# Designing a nanobody against a DUF3617 family protein

This site on a DUF3617 family protein from Sedimenticola poses a problem of shape. Much of it consists of flexible methionines and branched hydrocarbon side chains, which offer few directional bonds. A binder has to cover that greasy surface while satisfying the polar groups scattered around it.

Target sequence: MLYHLTLTTILLLLSVASHAEGIKLTPGKWQIEVTSSMSMMPQPIIKKLEECITADQLSPAELMKDTGSCKVSDINSSGNKLSWKMICKHHGGEMAGSGQFTSQGSQMNGQMEMAMDLSGQKLTILNKWSGKRMGPCN

Starting nanobody: QVQLQESGGGLVQPGGSLRLSCAASGSIFDYHLLGWYRQPPGKQREWVATILLGGNTLYADSVKGRFAISRDNAKNTVYLQMNDLKPEDTAVYYCNAFNPFRDSWGQGTQVTVSS

This is the structural model for those sequences.
Amino acid sequence: MLYHLTLTTILLLLSVASHAEGIKLTPGKWQIEVTSSMSMMPQPIIKKLEECITADQLSPAELMKDTGSCKVSDINSSGNKLSWKMICKHHGGEMAGSGQFTSQGSQMNGQMEMAMDLSGQKLTILNKWSGKRMGPCN
Amino acid sequence: QVQLQESGGGLVQPGGSLRLSCAASGSIFDYHLLGWYRQPPGKQREWVATILLGGNTLYADSVKGRFAISRDNAKNTVYLQMNDLKPEDTAVYYCNAFNPFRDSWGQGTQVTVSS
Repeated sequence: MLYHLTLTTILLLLSVASHAEGIKLTPGKWQIEVTSSMSMMPQPIIKKLEECITADQLSPAELMKDTGSCKVSDINSSGNKLSWKMICKHHGGEMAGSGQFTSQGSQMNGQMEMAMDLSGQKLTILNKWSGKRMGPCN
Repeated sequence: QVQLQESGGGLVQPGGSLRLSCAASGSIFDYHLLGWYRQPPGKQREWVATILLGGNTLYADSVKGRFAISRDNAKNTVYLQMNDLKPEDTAVYYCNAFNPFRDSWGQGTQVTVSS
């Protein structure tokens, strides 16, 4: 659900990235499992998808460009690891969060966590994903 | 990215009711937060109501008890039932869908509360 949109965004962003160095990705056909949870949810939502990734790089700036109201900061890429922070001004308040992503040949893992206060209610959003490369896109 | 289309706005007298609809072109369950915002004449856009992915609802103080947000999974649609409308509720109402990677807005629908 949310995460095939996330992965689609990653694909689109990496294909046009031209500024900040990101982390290397291996193009190909990937199977990805995404787990989405948040406060007051009795159980997470798990979705499996297959995507053809044509990009060979991921950067948080490109990943977050479709959220208009979010600013990415503290981007750190070292070896096969990528981390960042973000602040979004939306819904009458602020959301603060962080992201992590690793890519190791035919495997990828990531997570993103955000916290917000909405109408006095403290909310936490957590997204996790893991992927395995299955081969070339055909 | 989801496309959002609002409908159901119009002119209504004080004390009246309206039901706004927000039809989504993609799954509304891709988004952690689904909500309604409004922009009164000459003012900044303000939050009205949110339905969380898990189903819980939250409201701005100014609309509590009068407005109800809901969703219809089969129709992929979010609703705002507005009762006991007041002149202060006059605004363009916007539907919003949010997750950490996507912040989608509709084009808005005008609600005018006037005697």

All structures and outcomes here are computed, and none is measured. Numbering is sequential along each chain, with no antibody scheme applied. Each mutant is compared with the parent sequence, meaning the best design up to that point.

## p.Phe98Leu

The replacement p.Phe98Leu in CDR3 makes no clear predicted difference, and the parent sequence stays. Phenylalanine rests against target Met95, while leucine also reaches His90 and Met116. The binder shifts, however, and its Phe101 leaves target Leu63 and Trp129, possibly offsetting the new contacts.

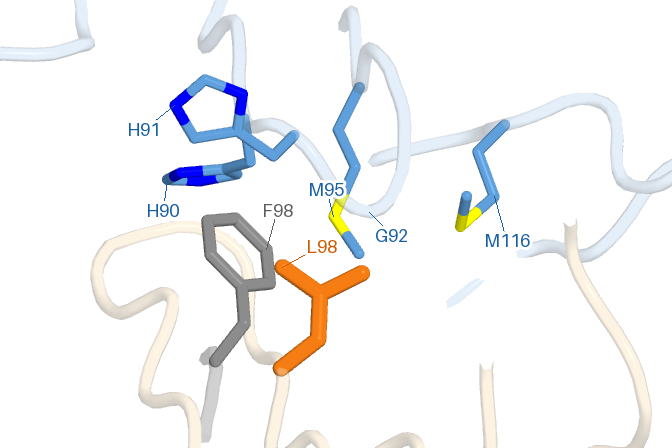
The p.Phe98Leu site near target His90, Met95 and Met116, with the old side chain gray, the new one orange and target residues blue. Only one of the repeated predictions is pictured each time, with dashes for its possible hydrogen bonds; the discussion ignores those that don't recur across predictions.

## p.Pro100Asn

With p.Pro100Asn in CDR3, the calculation is indifferent, so proline remains. Its ring lies against target Met112, Met114 and Ile125. Asparagine gives up Ile125 but hydrogen-bonds to target Asn127 and the Met112 backbone, apparently an even trade.

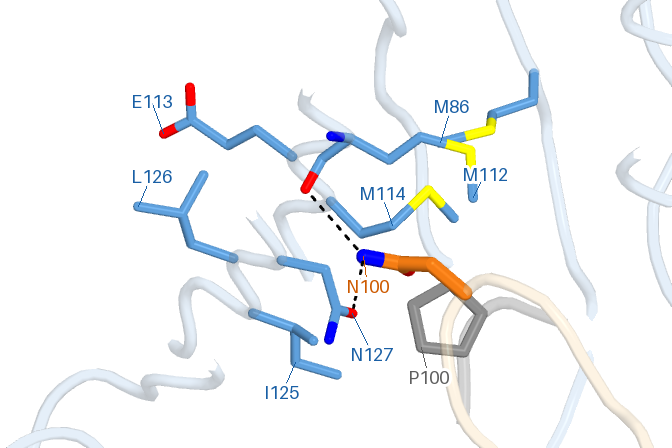
The p.Pro100Asn site with target Met112, Met114, Ile125 and Asn127.

## p.Phe29Tyr

The CDR1 replacement p.Phe29Tyr is about as likely to bind as the parent sequence, by the model, and is not kept. Phenylalanine has no stable partner, whereas tyrosine meets target Ile45. That contact seems to add little.

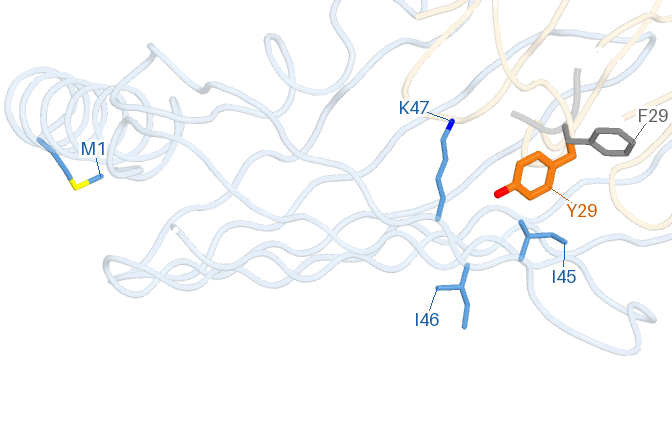
The p.Phe29Tyr site beside target Ile45 and Lys47.

## p.Phe98Arg and p.Arg102Lys

Pairing p.Phe98Arg with p.Arg102Lys in CDR3 gives a predicted loss, and both are dropped. In the parent sequence, Phe98 touches target Met95 and Arg102 forms a salt bridge with target Asp66. The mutant cannot be placed reliably. A charge beside methionine may be costly, but the two effects are not separated.

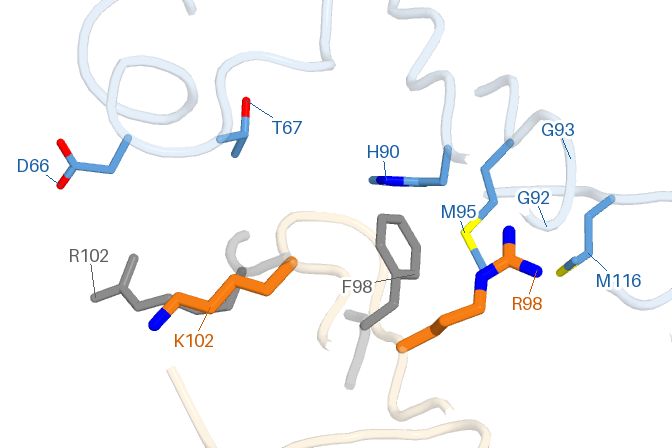
The p.Phe98Arg and p.Arg102Lys sites with target Asp66, His90 and Met95.

## p.Leu33Tyr and p.Thr50Asn

The mutant carrying p.Leu33Tyr in CDR1 and p.Thr50Asn in CDR2 is disfavored by the calculation and set aside. Leu33 normally lies against target Met38 and Met116, and Thr50 against target Leu118. No dependable arrangement emerges, though either added bulk or polarity could disturb these nonpolar contacts.

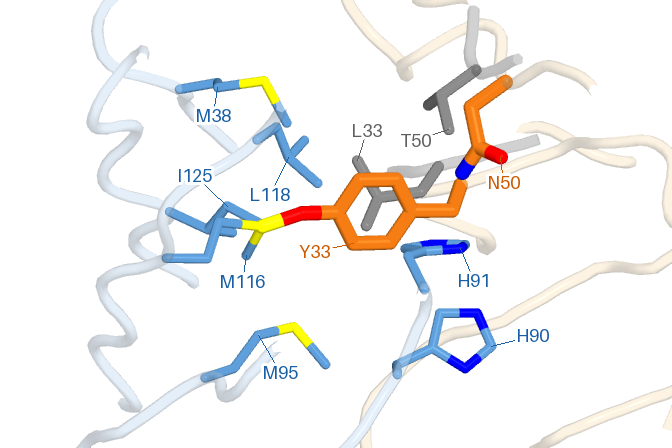
The p.Leu33Tyr and p.Thr50Asn sites with target Met38, Met116 and Leu118.

## p.Leu33His

Alone, p.Leu33His produces a large predicted loss, so leucine stays. The binding geometry is again uncertain. Histidine, like tyrosine, is a rigid ring bearing polar atoms, which suggests that target Met38 and Met116 are better matched by an aliphatic side chain.

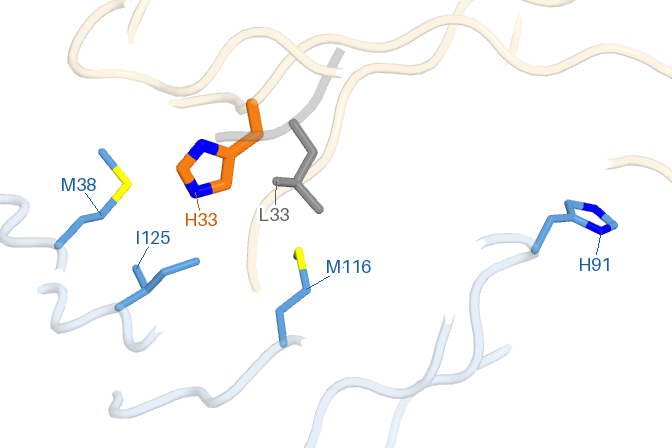
The p.Leu33His site among target Met38, Met116 and Ile125.

## p.Phe29Lys

The prediction hardly moves with p.Phe29Lys, and the parent sequence stands. Where phenylalanine has no lasting contact, lysine only grazes target Ile45. Tolerance of both a ring and a charge suggests a peripheral position.

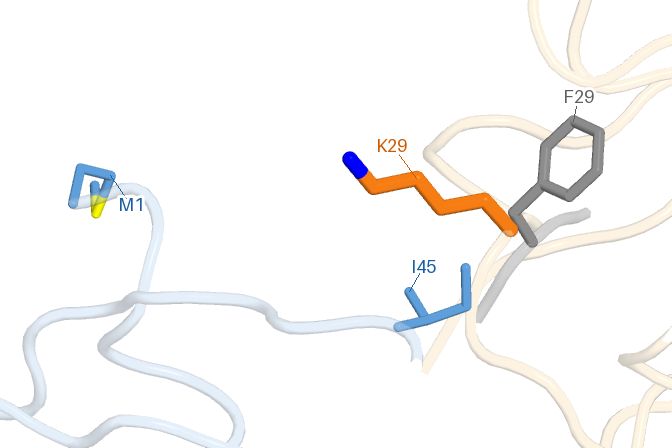
The p.Phe29Lys site near target Ile45.

## p.Phe29Ser and p.Leu53Met

Together, p.Phe29Ser and p.Leu53Met yield a predicted gain and enter the parent sequence. Ser29 merely brushes target Ile45. In CDR2, Met53 keeps leucine's contacts with target Met41 and Ile45 and extends to Ser36 and Met38. Its longer, flexible chain plausibly follows this surface better, although neither replacement is tested alone.

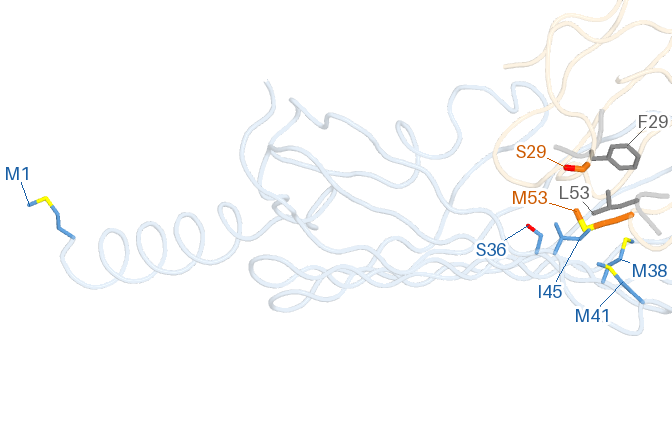
The p.Leu53Met and p.Phe29Ser sites with target Ser36, Met38, Met41 and Ile45.

## p.Asn96His and p.Arg102Lys

Combining p.Asn96His and p.Arg102Lys in CDR3 leaves the model's assessment about level, and neither is retained. Histidine loses asparagine's hydrogen bond to target His90, as does the binder's Tyr37. Lysine, like arginine in this parent sequence, only skims target Asp66 and Thr67. The contacts do not explain why the lost bonds cost so little.

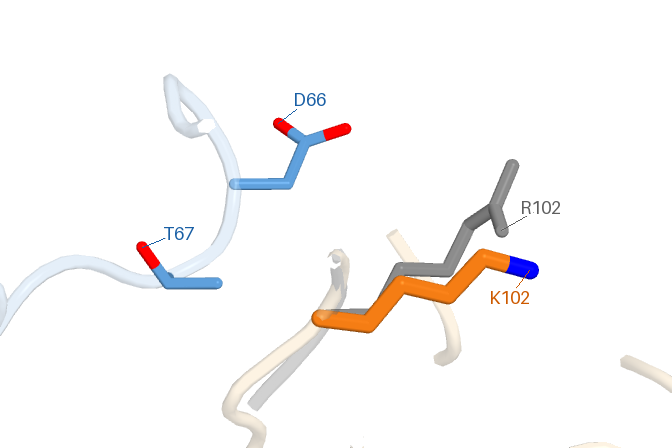
The p.Arg102Lys site beside target Asp66 and Thr67.

## p.Phe101Thr

The CDR3 replacement p.Phe101Thr is favored by the calculation and carried forward. Phenylalanine touches target Leu63, Met112, Asn127 and Trp129, while threonine keeps only Met112 and Trp129. Elsewhere, binder His32 gains a hydrogen bond to target Asn127 and binder Asn56 meets target Met40. Removing the ring may let the other loops settle.

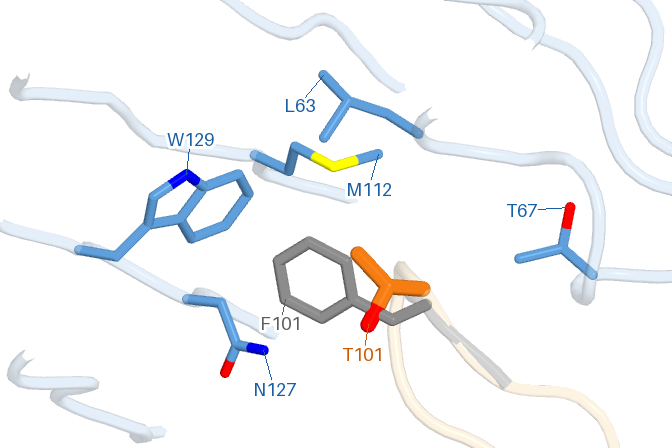
The p.Phe101Thr site with target Leu63, Met112, Asn127 and Trp129.

## p.Pro100Gln

By the model, p.Pro100Gln makes the nanobody less likely to bind, and it is discarded. Glutamine preserves proline's contacts and adds hydrogen bonds to target Asn127 and the Met112 backbone. However, binder His32 loses its bonds to the target backbone, and binder Met53 leaves target Met38. Being longer than the tolerated asparagine, glutamine may displace other parts of the interface.

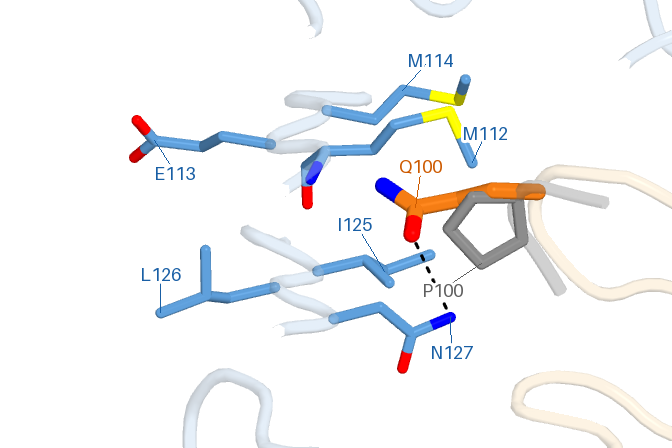
The p.Pro100Gln site with target Met112, Met114, Ile125 and Asn127.

## p.Leu58Ile

Neither a gain nor a loss is predicted for p.Leu58Ile in CDR2, so leucine remains. Isoleucine still meets target Leu118 but no longer Gln121. Binder Thr50 gains a hydrogen bond to target His91 while binder His32 loses one to target Asn127, and these changes may cancel.

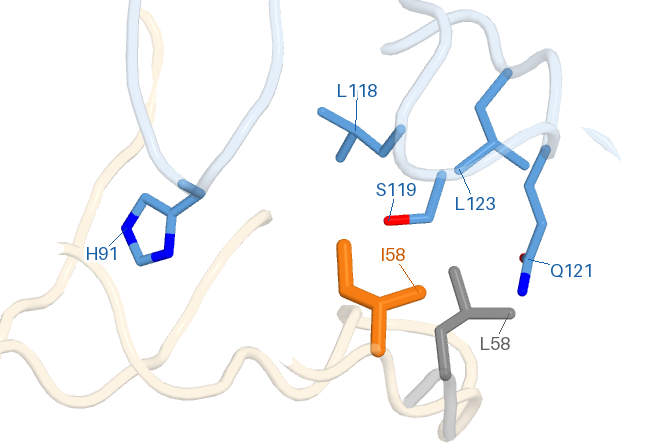
The p.Leu58Ile site near target Leu118 and Gln121.

## p.His32Asn

With p.His32Asn in CDR1, the mutant is more likely to bind, by the model, and becomes the parent sequence. Asparagine retains histidine's contacts with target Met38 and Ile125 and its hydrogen bond to Asn127, but loses those to the Ser37 and Leu126 backbones. The smaller amide may allow better seating, since binder Ser29 now bonds to target Lys47 and binder Leu58 reaches target Met40 and Leu123.

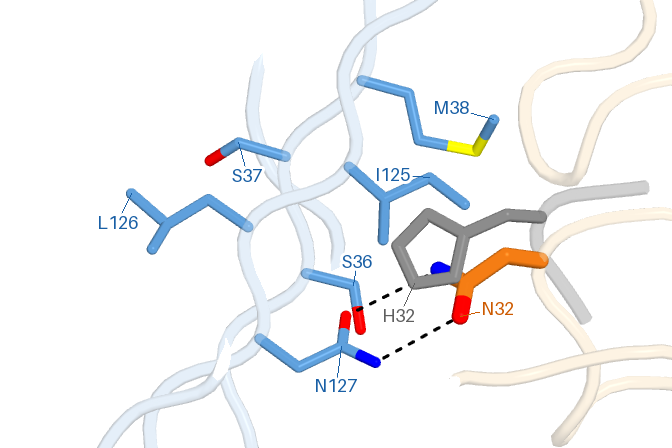
The p.His32Asn site with target Met38, Ile125 and Asn127.

## p.Pro100Ala

The calculation strongly disfavors p.Pro100Ala, and proline is kept. Alanine still touches target Met112 and Met114 but falls short of Ile125. Asparagine also loses that contact, but offers hydrogen bonds in exchange. Alanine gives up both reach and proline's backbone rigidity without such compensation, which may explain the difference.

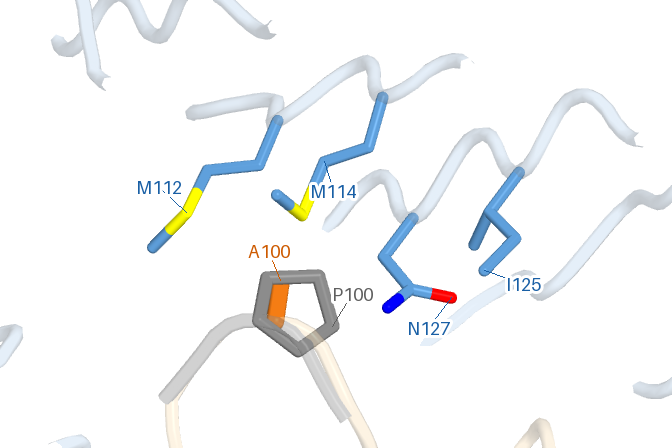
The p.Pro100Ala site with target Met112, Met114 and Ile125.

## p.Asn56Gln and p.Phe98Tyr

A predicted gain follows p.Asn56Gln in CDR2 with p.Phe98Tyr in CDR3, and both are adopted. Asn56 only skirts target Met40, whereas the longer glutamine rests against Met41. Tyr98 keeps phenylalanine's contact with target Met95 and exchanges His90 and Met114 for Ile125. Either could improve coverage of the nonpolar surface, so the credit belongs to the pair.

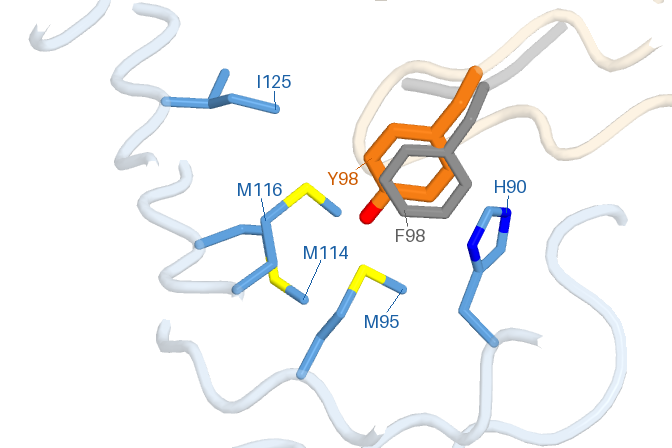
The p.Phe98Tyr site with target His90, Met95, Met114 and Ile125.

## p.Asp30Leu and p.Leu52Ala

The mutant with p.Asp30Leu in CDR1 and p.Leu52Ala in CDR2 comes out even in the calculation and is not adopted. Leu30 replaces a salt bridge to target Lys47 with nonpolar contact at Lys47 and Leu49. Ala52 keeps target Met38 and swaps Leu123 for Met40. Both positions may be tolerant, or their effects may offset each other.

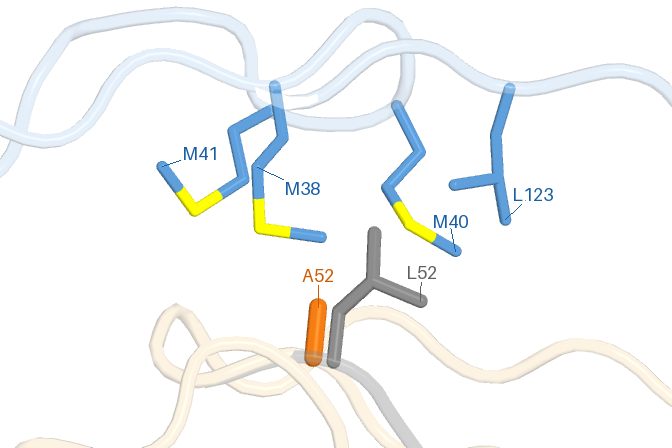
The p.Leu52Ala site with target Met38, Met40 and Leu123.

## The resulting design

The best design carries p.Phe29Ser, p.His32Asn, p.Leu53Met, p.Asn56Gln, p.Phe98Tyr and p.Phe101Thr. The calculation favors it strongly over the starting nanobody and models its interface with confidence.

Final sequence: QVQLQESGGGLVQPGGSLRLSCAASGSISDYNLLGWYRQPPGKQREWVATILMGGQTLYADSVKGRFAISRDNAKNTVYLQMNDLKPEDTAVYYCNAYNPTRDSWGQGTQVTVSS

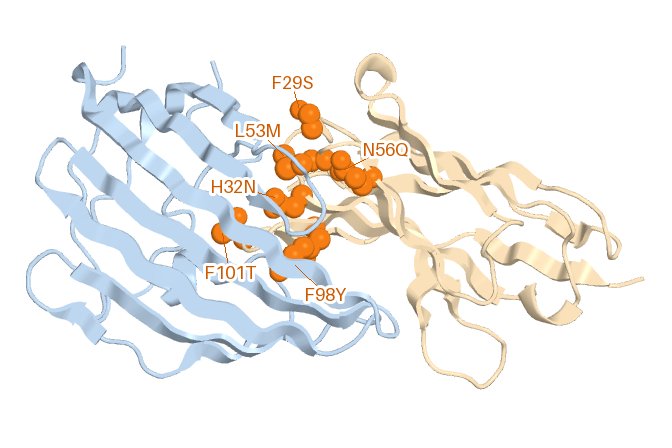
The final complex, with the target pale blue, the binder pale orange and side chains that differ from the start as orange spheres.

## What the target wants

The predictions favor close nonpolar coverage of the methionines. Binder position 33 suits leucine, which meets target Met38, Met116, Leu123 and Ile125. Position 100 suits proline against target Met112, Met114 and Ile125, with asparagine tolerated in the starting background. Met53, Gln56 and Tyr98 extend the binder's coverage, though each is favored only as part of a pair.

Smaller polar side chains are preferred at binder positions 32 and 101: asparagine bonding to target Asn127, and threonine beside target Met112. Around this core, binder Tyr37, Asn96 and Asp103 hydrogen-bond to target His90, while binder Asp30 and Arg102 pair with target Lys47 and Asp66. Some of these links can be exchanged at little predicted cost, and binder position 29 appears permissive.

The predictions argue most strongly against histidine at 33 and alanine at 100, and also against glutamine at 100. Tyrosine at 33, asparagine at 50 and arginine at 98 warrant caution, although they appear only in paired replacements. Added hydrogen bonds alone do not assure a predicted gain here, so each replacement is best judged by how the whole interface responds.